# A nanobody against a YCII-related domain protein

## The starting design

The target was a YCII-related domain-containing protein from Actinomycetes, possibly a single domain of it, and the binder was a 115-residue nanobody. All structures and binding outcomes here were predicted by computation, and none was measured.

Target sequence: MEPALQETFLMERYWPGAGRADVATAEEHLCRAAGELSRDGIPIRIVSSTWVPADEVVLTLFEAGEEDDVLEVSRRGGYPFDRMQRVEVVTEASRRWRGYDEHVRYQAR

Starting nanobody: QVQLVESGGALVQPGGSLRLSCAASGFLLSDYGSRWYRQAPGKEREWVAGMSFRAAYLSYEDSVKGRFTISRDDARNTVYLQMNSLKPEDTAVYYCNVYIGRAYWGQGTQVTVSS

Here is the predicted structure of the unmutated complex.
């Protein structure tokens, strides 16, 4: 993988009334648009997309060089959304349950 | 405190025009997408128009395309719905909506299209 200055962005889409098929189709359009930019040499990819039906929201995590690249993917994909924020993924470095279970109260392993 | 206040609803004749306003307070509309919904008596609330984050994408329900236009004035923190060529089936209470971790709705403004 070529190292690049990449940022992580969280895209939030509120979509009341959407069904599974609606979400799946819209996500295919978004992925296609991201692929087009990537093939054009613009560093962008979708890391994950999570549908939360109870909150009627779809959360999509992007790696991209800048916010404007994500906006372009939205525009090409016809994918409206409500908010985007630069985020930092906090990997599970502070949650260590491995040794915790065998001596669950202690981190002695 | 997040608040949305719709205004501009009125009684108009078929073929007429109205502009609805949704004044927002407690947050900047420019930081979020916003939407117009409507609800006619005895019917479910239906989506009418939407403006994506940063106005990157505007969208409309098929029955209003070409007649309705969503827009925003950032200085007034207000989103608008310009409604032209109004029809009796456009009669409804119109609501604006934003999502900021949860959905927020205004109290609605009544639009009545009748002879």
């Amino acid at each position: 993988m070529e190292p690049a200055l990449q940022e992580t962005f969280l895209m939030e889409r509120y979509w009341p009334g959407a069904g599974r098929a609606d979400v799946a189709t819209a996500e295919e359009h978004l992925c296609r648009a991201a692929g087009e930019l990537s093939r054009d040499g613009i560093p962008i990819r979708i890391v994950s997309s999570t549908w939360v039906p109870a909150d009627e929201v779809v959360l999509t995590l992007f790696e991209a060089g800048e916010e404007d690249d994500v906006l372009e993917v939205s525009r090409r994909g016809g994918y409206p959304f409500d908010r985007m924020q630069r985020v930092e993924v906090v990997t599970e470095a502070s949650r260590r349950w491995r040794g915790y279970d065998e001596h669950v109260r202690y981190q002695a392993r | 405190q997040v608040q949305l206040v719709e205004s501009g609803g009125a009684l108009v004749q078929p073929g007429g025009s109205l502009r609805l306003s949704c004044a927002a307070s407690g947050f900047l509309l420019s930081d979020y997408g916003s939407r117009w919904y409507r609800q006619a008596p005895g019917k479910e609330r239906e989506w009418v128009a939407g403006m994506s984050f940063r106005a990157a994408y505007l969208s409309y329900e098929d029955s209003v395309k070409g007649r309705f236009t969503i827009s925003r004035d950032d200085a007034r923190n207000t989103v608008y719905l310009q409604m032209n060529s109004l029809k009796p089936e456009d009669t409804a209470v119109y609501y604006c909506n934003v999502y900021i971790g949860r959905a927020y709705w205004g109290q609605g403004t009544q639009v009545t299209v009748s002879s």

Residues are numbered sequentially along each chain, not by an antibody scheme.

In CDR1, the binder's Asp31 and Tyr32 met target Arg83, Gly33 paired backbone to backbone with target Asp82, and Arg35 reached Asp82 and Tyr14. In CDR2, Ser52, Phe53 and Tyr57 lay along the target loop from Gly78 to Phe81, while Arg54 formed a salt bridge with target Glu67. Tyr99 and Ala103 of CDR3 rested on target Tyr14, and framework Tyr37 touched target Pro16. Each variant was built from the running best and compared with it.

## CDR2 and the neighbouring CDR1

Swapping binder tyrosine 57 to methionine made predicted binding stronger. Tyrosine had packed on target Gly78 and Pro80, and methionine kept both while reaching the helical Arg75. Its flexible, nonpolar chain probably followed this surface better than a rigid ring. The variant became the running best.

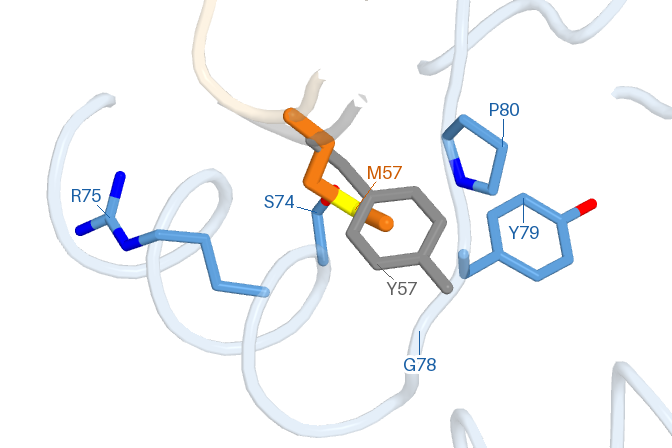
Tyrosine 57 to methionine near target Arg75, Gly78 and Pro80, with the old side chain gray, the new one orange and target residues blue. In every panel, a dashed line is a polar contact in that particular model; the text goes by what most predictions agree on, which may be fewer bonds.

For the glycine 33 to arginine variant, the computed strength of binding shrank sharply. Glycine had hydrogen-bonded to the backbone of target Asp82, but with arginine the binder had no reliable placement. Such a close backbone approach may have left no room for a long side chain, even one opposite in charge to Asp82.

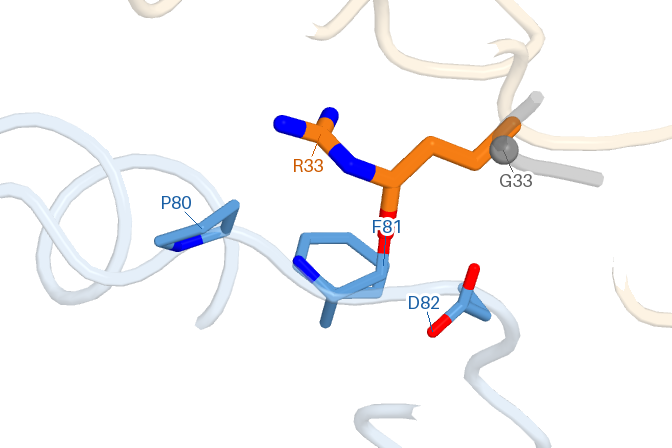
Glycine 33 to arginine, with target Pro80, Phe81 and Asp82.

When the binder took on leucine 28 to threonine and methionine 57 to tyrosine, the result was a predicted loss of binding. Position 28 made no lasting contact in either form. The restored tyrosine gave up target Arg75, the likelier cause, although binder Ser52 gained a hydrogen bond to the backbone of target Phe81. Met57 stayed.

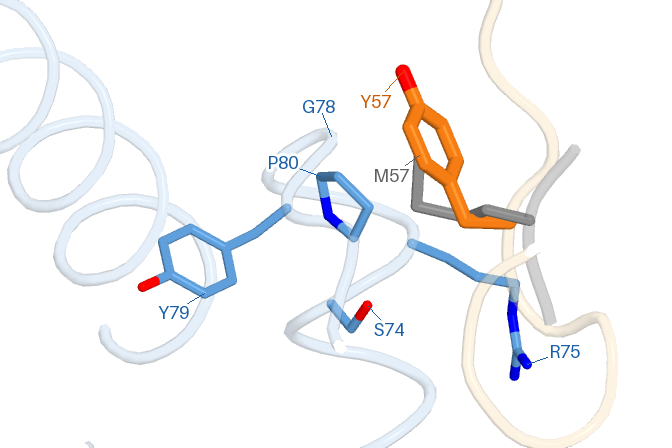
Methionine 57 to tyrosine, with target Arg75, Gly78 and Pro80.

Phenylalanine 53 to valine strengthened modelled binding. Valine kept the backbone hydrogen bond to target Phe81 and the packing from Phe81 to Met84, but let go of Leu71. The binder's Arg54 and Ala56 settled onto Leu71 instead, suggesting that the smaller side chain let its neighbours move closer. This became the running best.

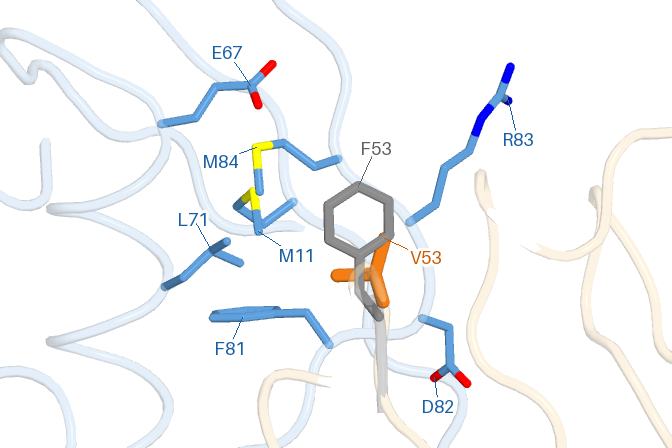
Phenylalanine 53 to valine, with target Leu71 and Phe81 through Met84.

## The face opposite the target's strands

With tyrosine 32 to arginine and tyrosine 99 to alanine, expected binding fell steeply. Tyr32 had packed on target Arg83, and Tyr99 on target Tyr14 and Val57, but the variant's position was uncertain. Charge repulsion from Arg83 or removal of the ring at 99 could each have been responsible.

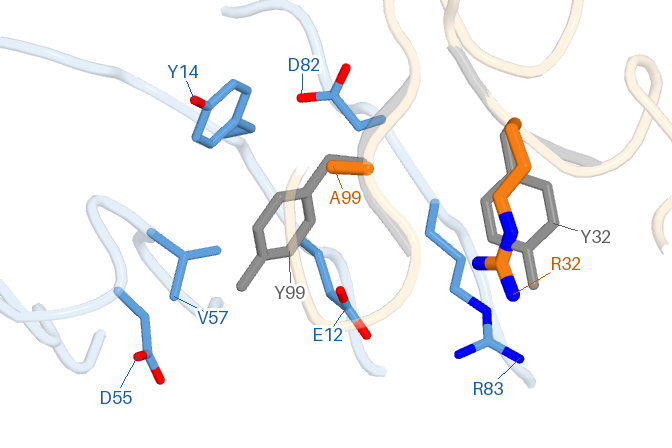
Tyrosine 32 to arginine and tyrosine 99 to alanine, overlaid on the earlier pose with target Tyr14, Val57 and Arg83.

Giving the binder serine 30 to arginine brought essentially no change in predicted binding. Neither side chain held a steady contact with the target, so the added charge apparently had no partner. The swap was not kept.

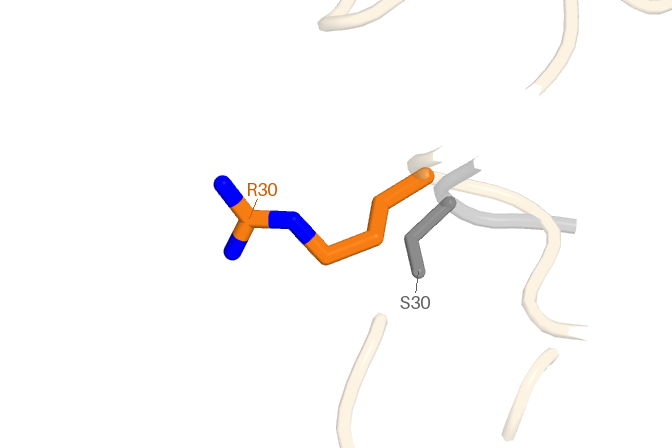
Serine 30 to arginine, with no target residue near enough to draw.

Arginine 35 to tyrosine made computed binding much weaker. Arginine had formed a salt bridge with target Asp82 and a hydrogen bond to the backbone of target Tyr14. Tyrosine still packed against Asp82 and hydrogen-bonded to it, but a neutral hydroxyl seemed a poor substitute for a charged group tying both residues together.

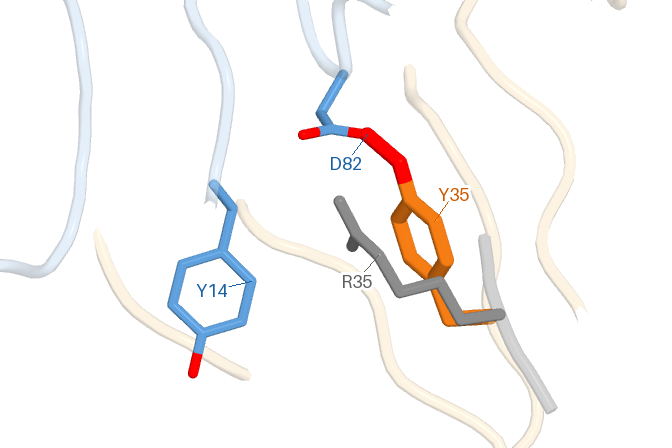
Arginine 35 to tyrosine, with target Tyr14 and Asp82.

For the glycine 33 to asparagine variant, modelled binding declined. Asparagine hydrogen-bonded to target Asp82 and the Phe81 backbone, but the binder shifted. Despite new contacts with target Pro16 and Arg75, binder Tyr32 left Arg83 and Val53 lost its backbone bond and packing with Phe81. Making room for a side chain seemed to cost more than it returned.

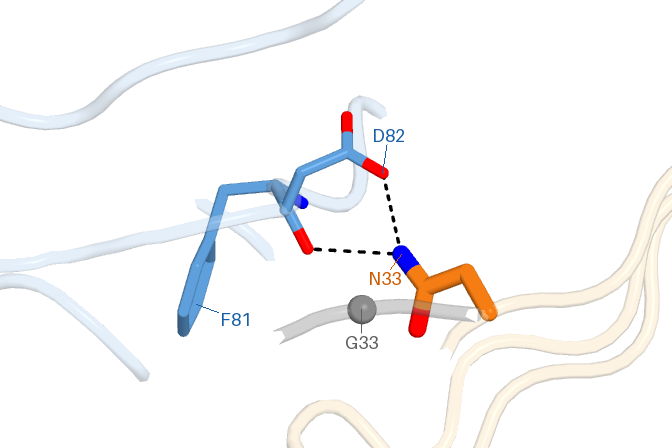
Glycine 33 to asparagine, with target Phe81 and Asp82.

Taking on aspartate 31 to arginine and glycine 33 to leucine gave a large predicted loss of binding. Asp31 had only grazed target Asp82 and Arg83, whereas Gly33 had paired with the Asp82 backbone. No dependable pose emerged. Crowding at 33 would fit the earlier variants, though Arg31 may have contributed.

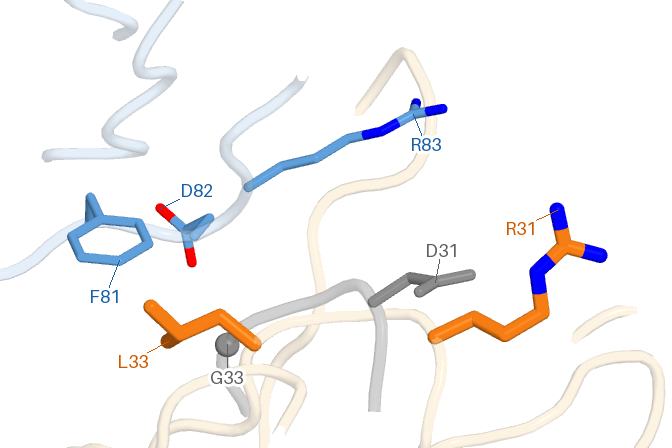
Aspartate 31 to arginine and glycine 33 to leucine, with target Phe81, Asp82 and Arg83.

## Around target Pro80, Arg83 and Tyr14

Methionine 57 to glutamine weakened expected binding. Glutamine stayed on target Arg75 and hydrogen-bonded to Ser74, including its backbone, but lost Gly78 and Pro80. Nonpolar cover of that loop appeared to be worth more than polar bonds that water could also supply.

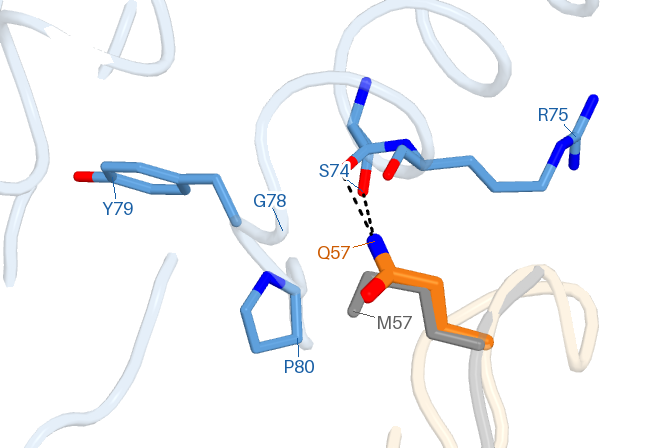
Methionine 57 to glutamine, with target Ser74, Arg75, Gly78 and Pro80.

For the variant combining tyrosine 32 to leucine and methionine 57 to isoleucine, predicted binding grew stronger. Leucine packed on target Arg83 as tyrosine had, and isoleucine kept Arg75, Gly78 and Pro80 while adding Tyr79. Binder Val53 lost its packing on Asp82 and Arg83, and Ala56 left Leu71. Fuller cover of the loop may have helped, but neither swap was tested alone. Both were carried into the new running best.

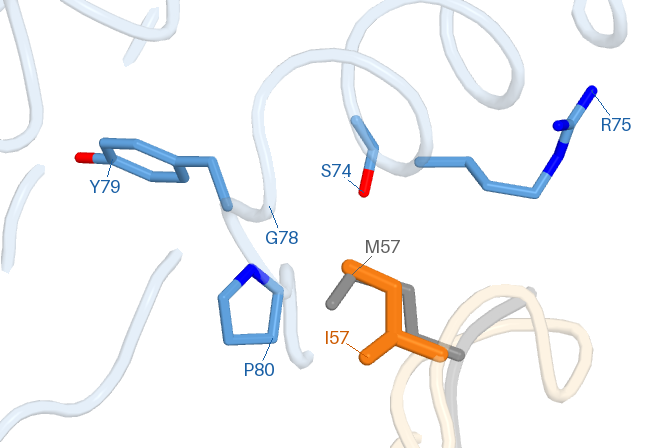
Methionine 57 to isoleucine, with target Arg75, Gly78, Tyr79 and Pro80.

When the binder took on alanine 103 to valine, computed binding stayed about the same. Both side chains packed on target Tyr14. Binder Tyr99 gained a hydrogen bond to target Glu12 and packing on Asp82, with no evident benefit, and Ala103 was retained.

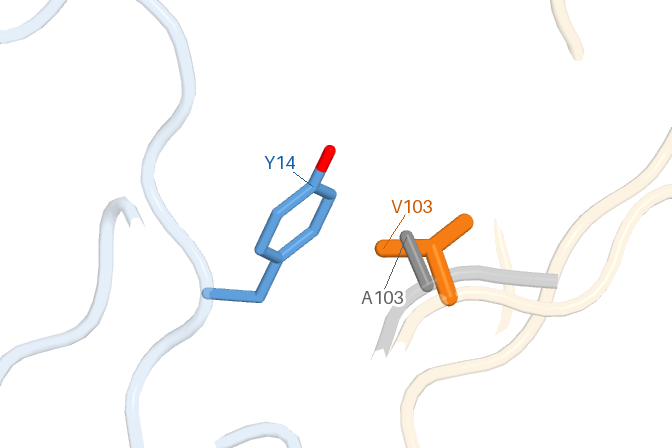
Alanine 103 to valine, with target Tyr14.

Leucine 32 to arginine with tyrosine 99 to proline made modelled binding far weaker. Leu32 had rested on target Arg83, and Tyr99 on target Glu12, Tyr14 and Val57, but the variant could not be placed with confidence. Proline removed the aromatic ring and may have bent CDR3, while arginine again put like charges together.

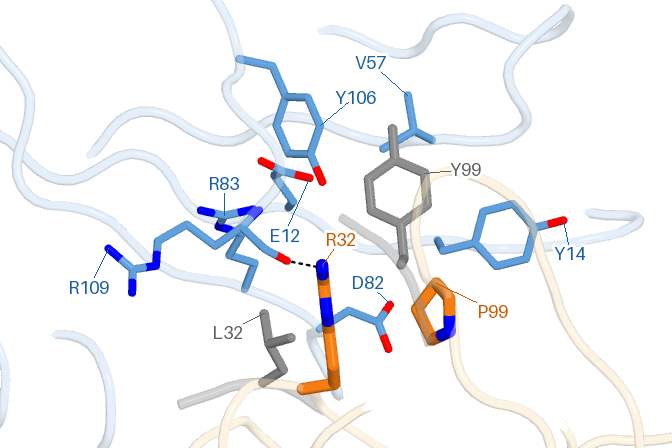
Leucine 32 to arginine and tyrosine 99 to proline, with target Glu12, Tyr14, Val57 and Arg83.

For leucine 32 to phenylalanine with tyrosine 99 to isoleucine, predicted binding dropped heavily. The same contacts were at stake, and again the pose was unresolved. Because position 32 had accommodated a ring in the starting design, losing Tyr99 was the more plausible cause, though it was never swapped alone.

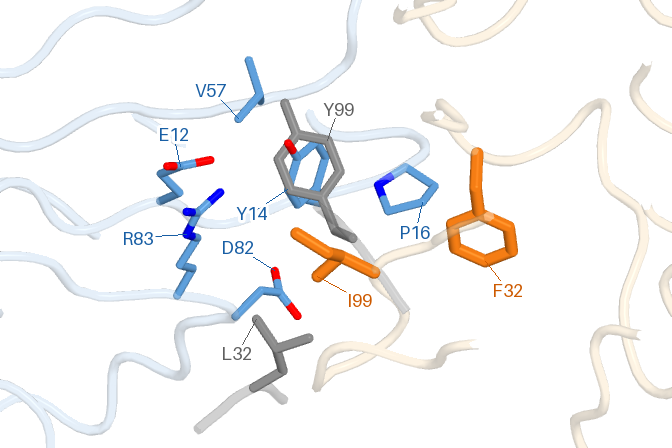
Leucine 32 to phenylalanine and tyrosine 99 to isoleucine, with target Glu12, Tyr14, Val57 and Arg83.

## CDR2 and the margins of the interface

Introducing serine 52 to tyrosine led to a large loss of expected binding. Serine had packed on target Pro80, and tyrosine added Phe81, while binder Asn97 and Tyr99 picked up target Tyr14 and Asp82, respectively. However, Val53 lost its backbone bond to Phe81, and Arg54 left Leu71 and Met84. The ring probably wedged CDR2 away from the target.

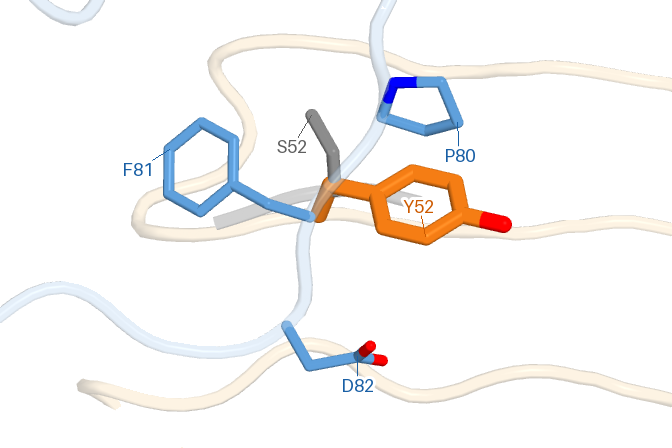
Serine 52 to tyrosine, with target Pro80, Phe81 and Asp82.

Alanine 55 to glycine with alanine 103 to valine made little difference to predicted binding. Position 55 had no stable contact either way, and position 103 stayed on target Tyr14. Binder Val53 regained packing on Asp82 and Arg83 as Arg35 lost its packing on Tyr14, perhaps an even trade. Neither swap was kept.

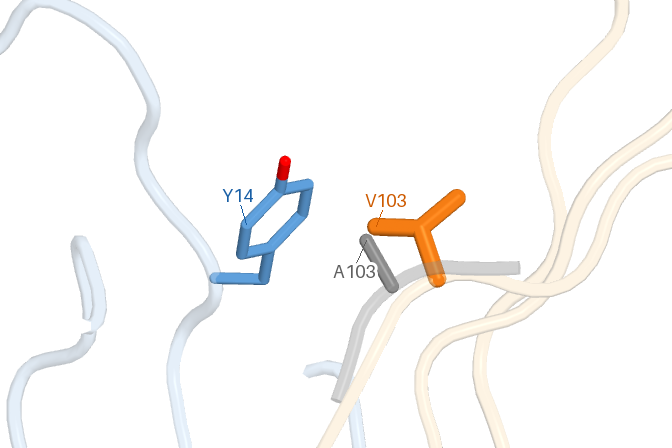
Alanine 103 to valine, with target Tyr14.

For leucine 28 to threonine with serine 30 to arginine, the computed strength of binding persisted. Neither position engaged the target steadily before or after, which supported blaming position 57 for the earlier loss involving Thr28. The running best was unchanged.

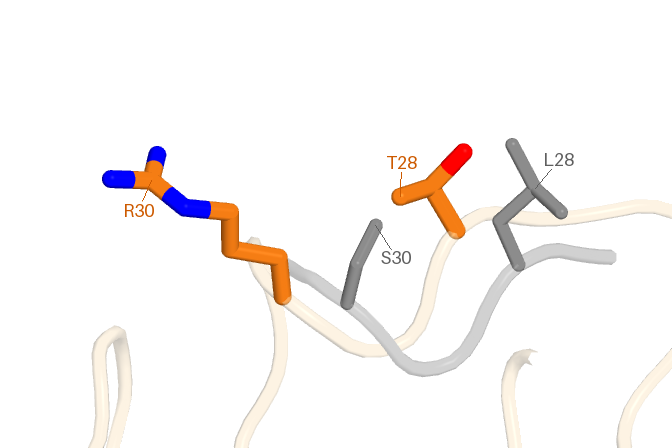
Leucine 28 to threonine and serine 30 to arginine, with no target residue close enough to show.

With arginine 54 to leucine, the binder suffered a predicted loss of binding. Leucine still packed on target Leu71 but gave up Met84 and the Glu67 salt bridge, and binder Val53's renewed contact with Arg83 did not compensate. Arginine seemed to suit this site by offering both a long stem for packing and a charged tip.

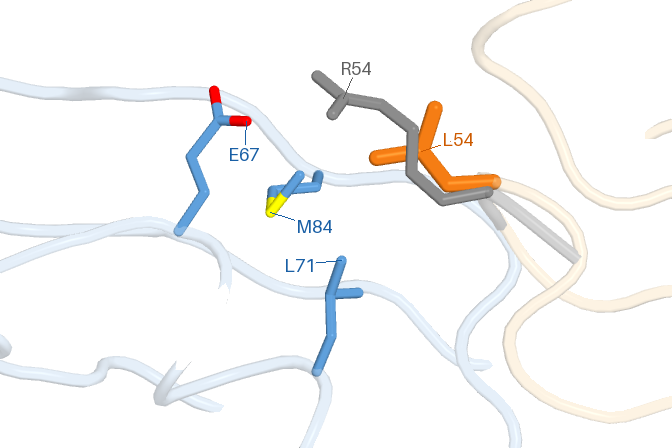
Arginine 54 to leucine, with target Glu67, Leu71 and Met84.

Serine 52 to arginine with alanine 103 to phenylalanine made modelled binding much weaker. The small originals had packed on target Pro80 and Tyr14, respectively, and the variant found no trustworthy pose. Bulk at 52 had been costly before, but the ring at 103 could also have interfered.

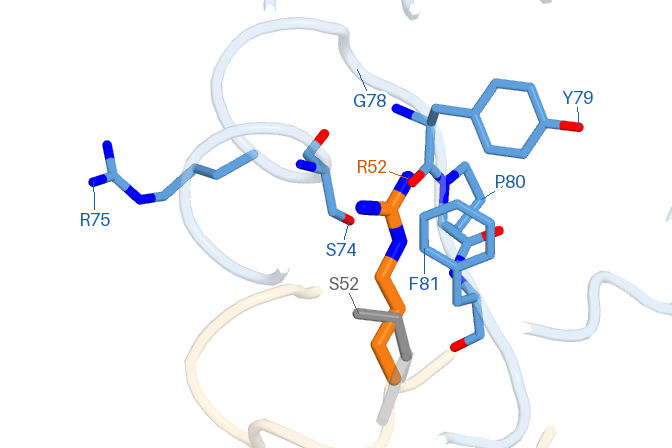
Serine 52 to arginine, overlaid on the earlier pose with target Gly78, Tyr79, Pro80 and Phe81.

## What this target wants from a binder

The overall best design differed from the start by tyrosine 32 to leucine, phenylalanine 53 to valine and tyrosine 57 to isoleucine. It was predicted to bind far better, with a confidently modelled interface.

Final nanobody: QVQLVESGGALVQPGGSLRLSCAASGFLLSDLGSRWYRQAPGKEREWVAGMSVRAAILSYEDSVKGRFTISRDDARNTVYLQMNSLKPEDTAVYYCNVYIGRAYWGQGTQVTVSS

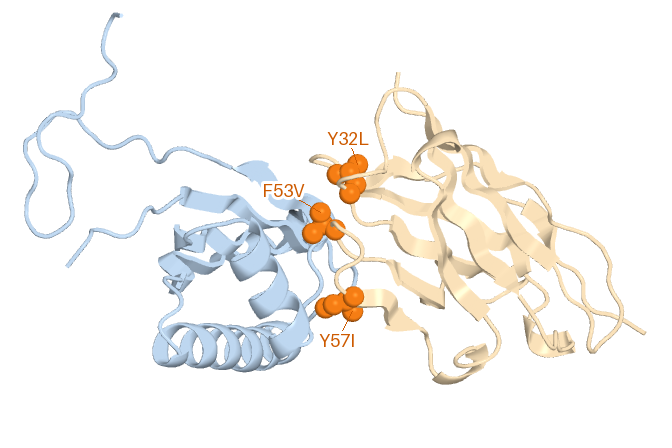
The final complex, with the target pale blue, the binder pale orange and side chains that differ from the start as orange spheres.

The predictions favored a close backbone fit against target Phe81 and Asp82, with glycine at binder position 33, a small serine at 52 and valine rather than phenylalanine at 53. They favored arginine at 35, facing target Asp82 and Tyr14, and at 54, facing Glu67, Leu71 and Met84. Position 57 did best with a nonpolar, nonaromatic side chain spanning target Arg75 to Pro80, and leucine at 32 suited Arg83. Tyr99 appeared worth keeping against target Glu12, Tyr14 and Val57, although that evidence came only from paired swaps.

The swaps at binder positions 28, 30 and 55, and valine at 103, offered little. The predictions argued against adding a side chain at 33, bulk at 52, glutamine at 57, uncharged replacements at 35 or 54 and, less certainly, arginine at 32. New contacts did not pay when they came at the expense of the backbone pairing or the salt bridges.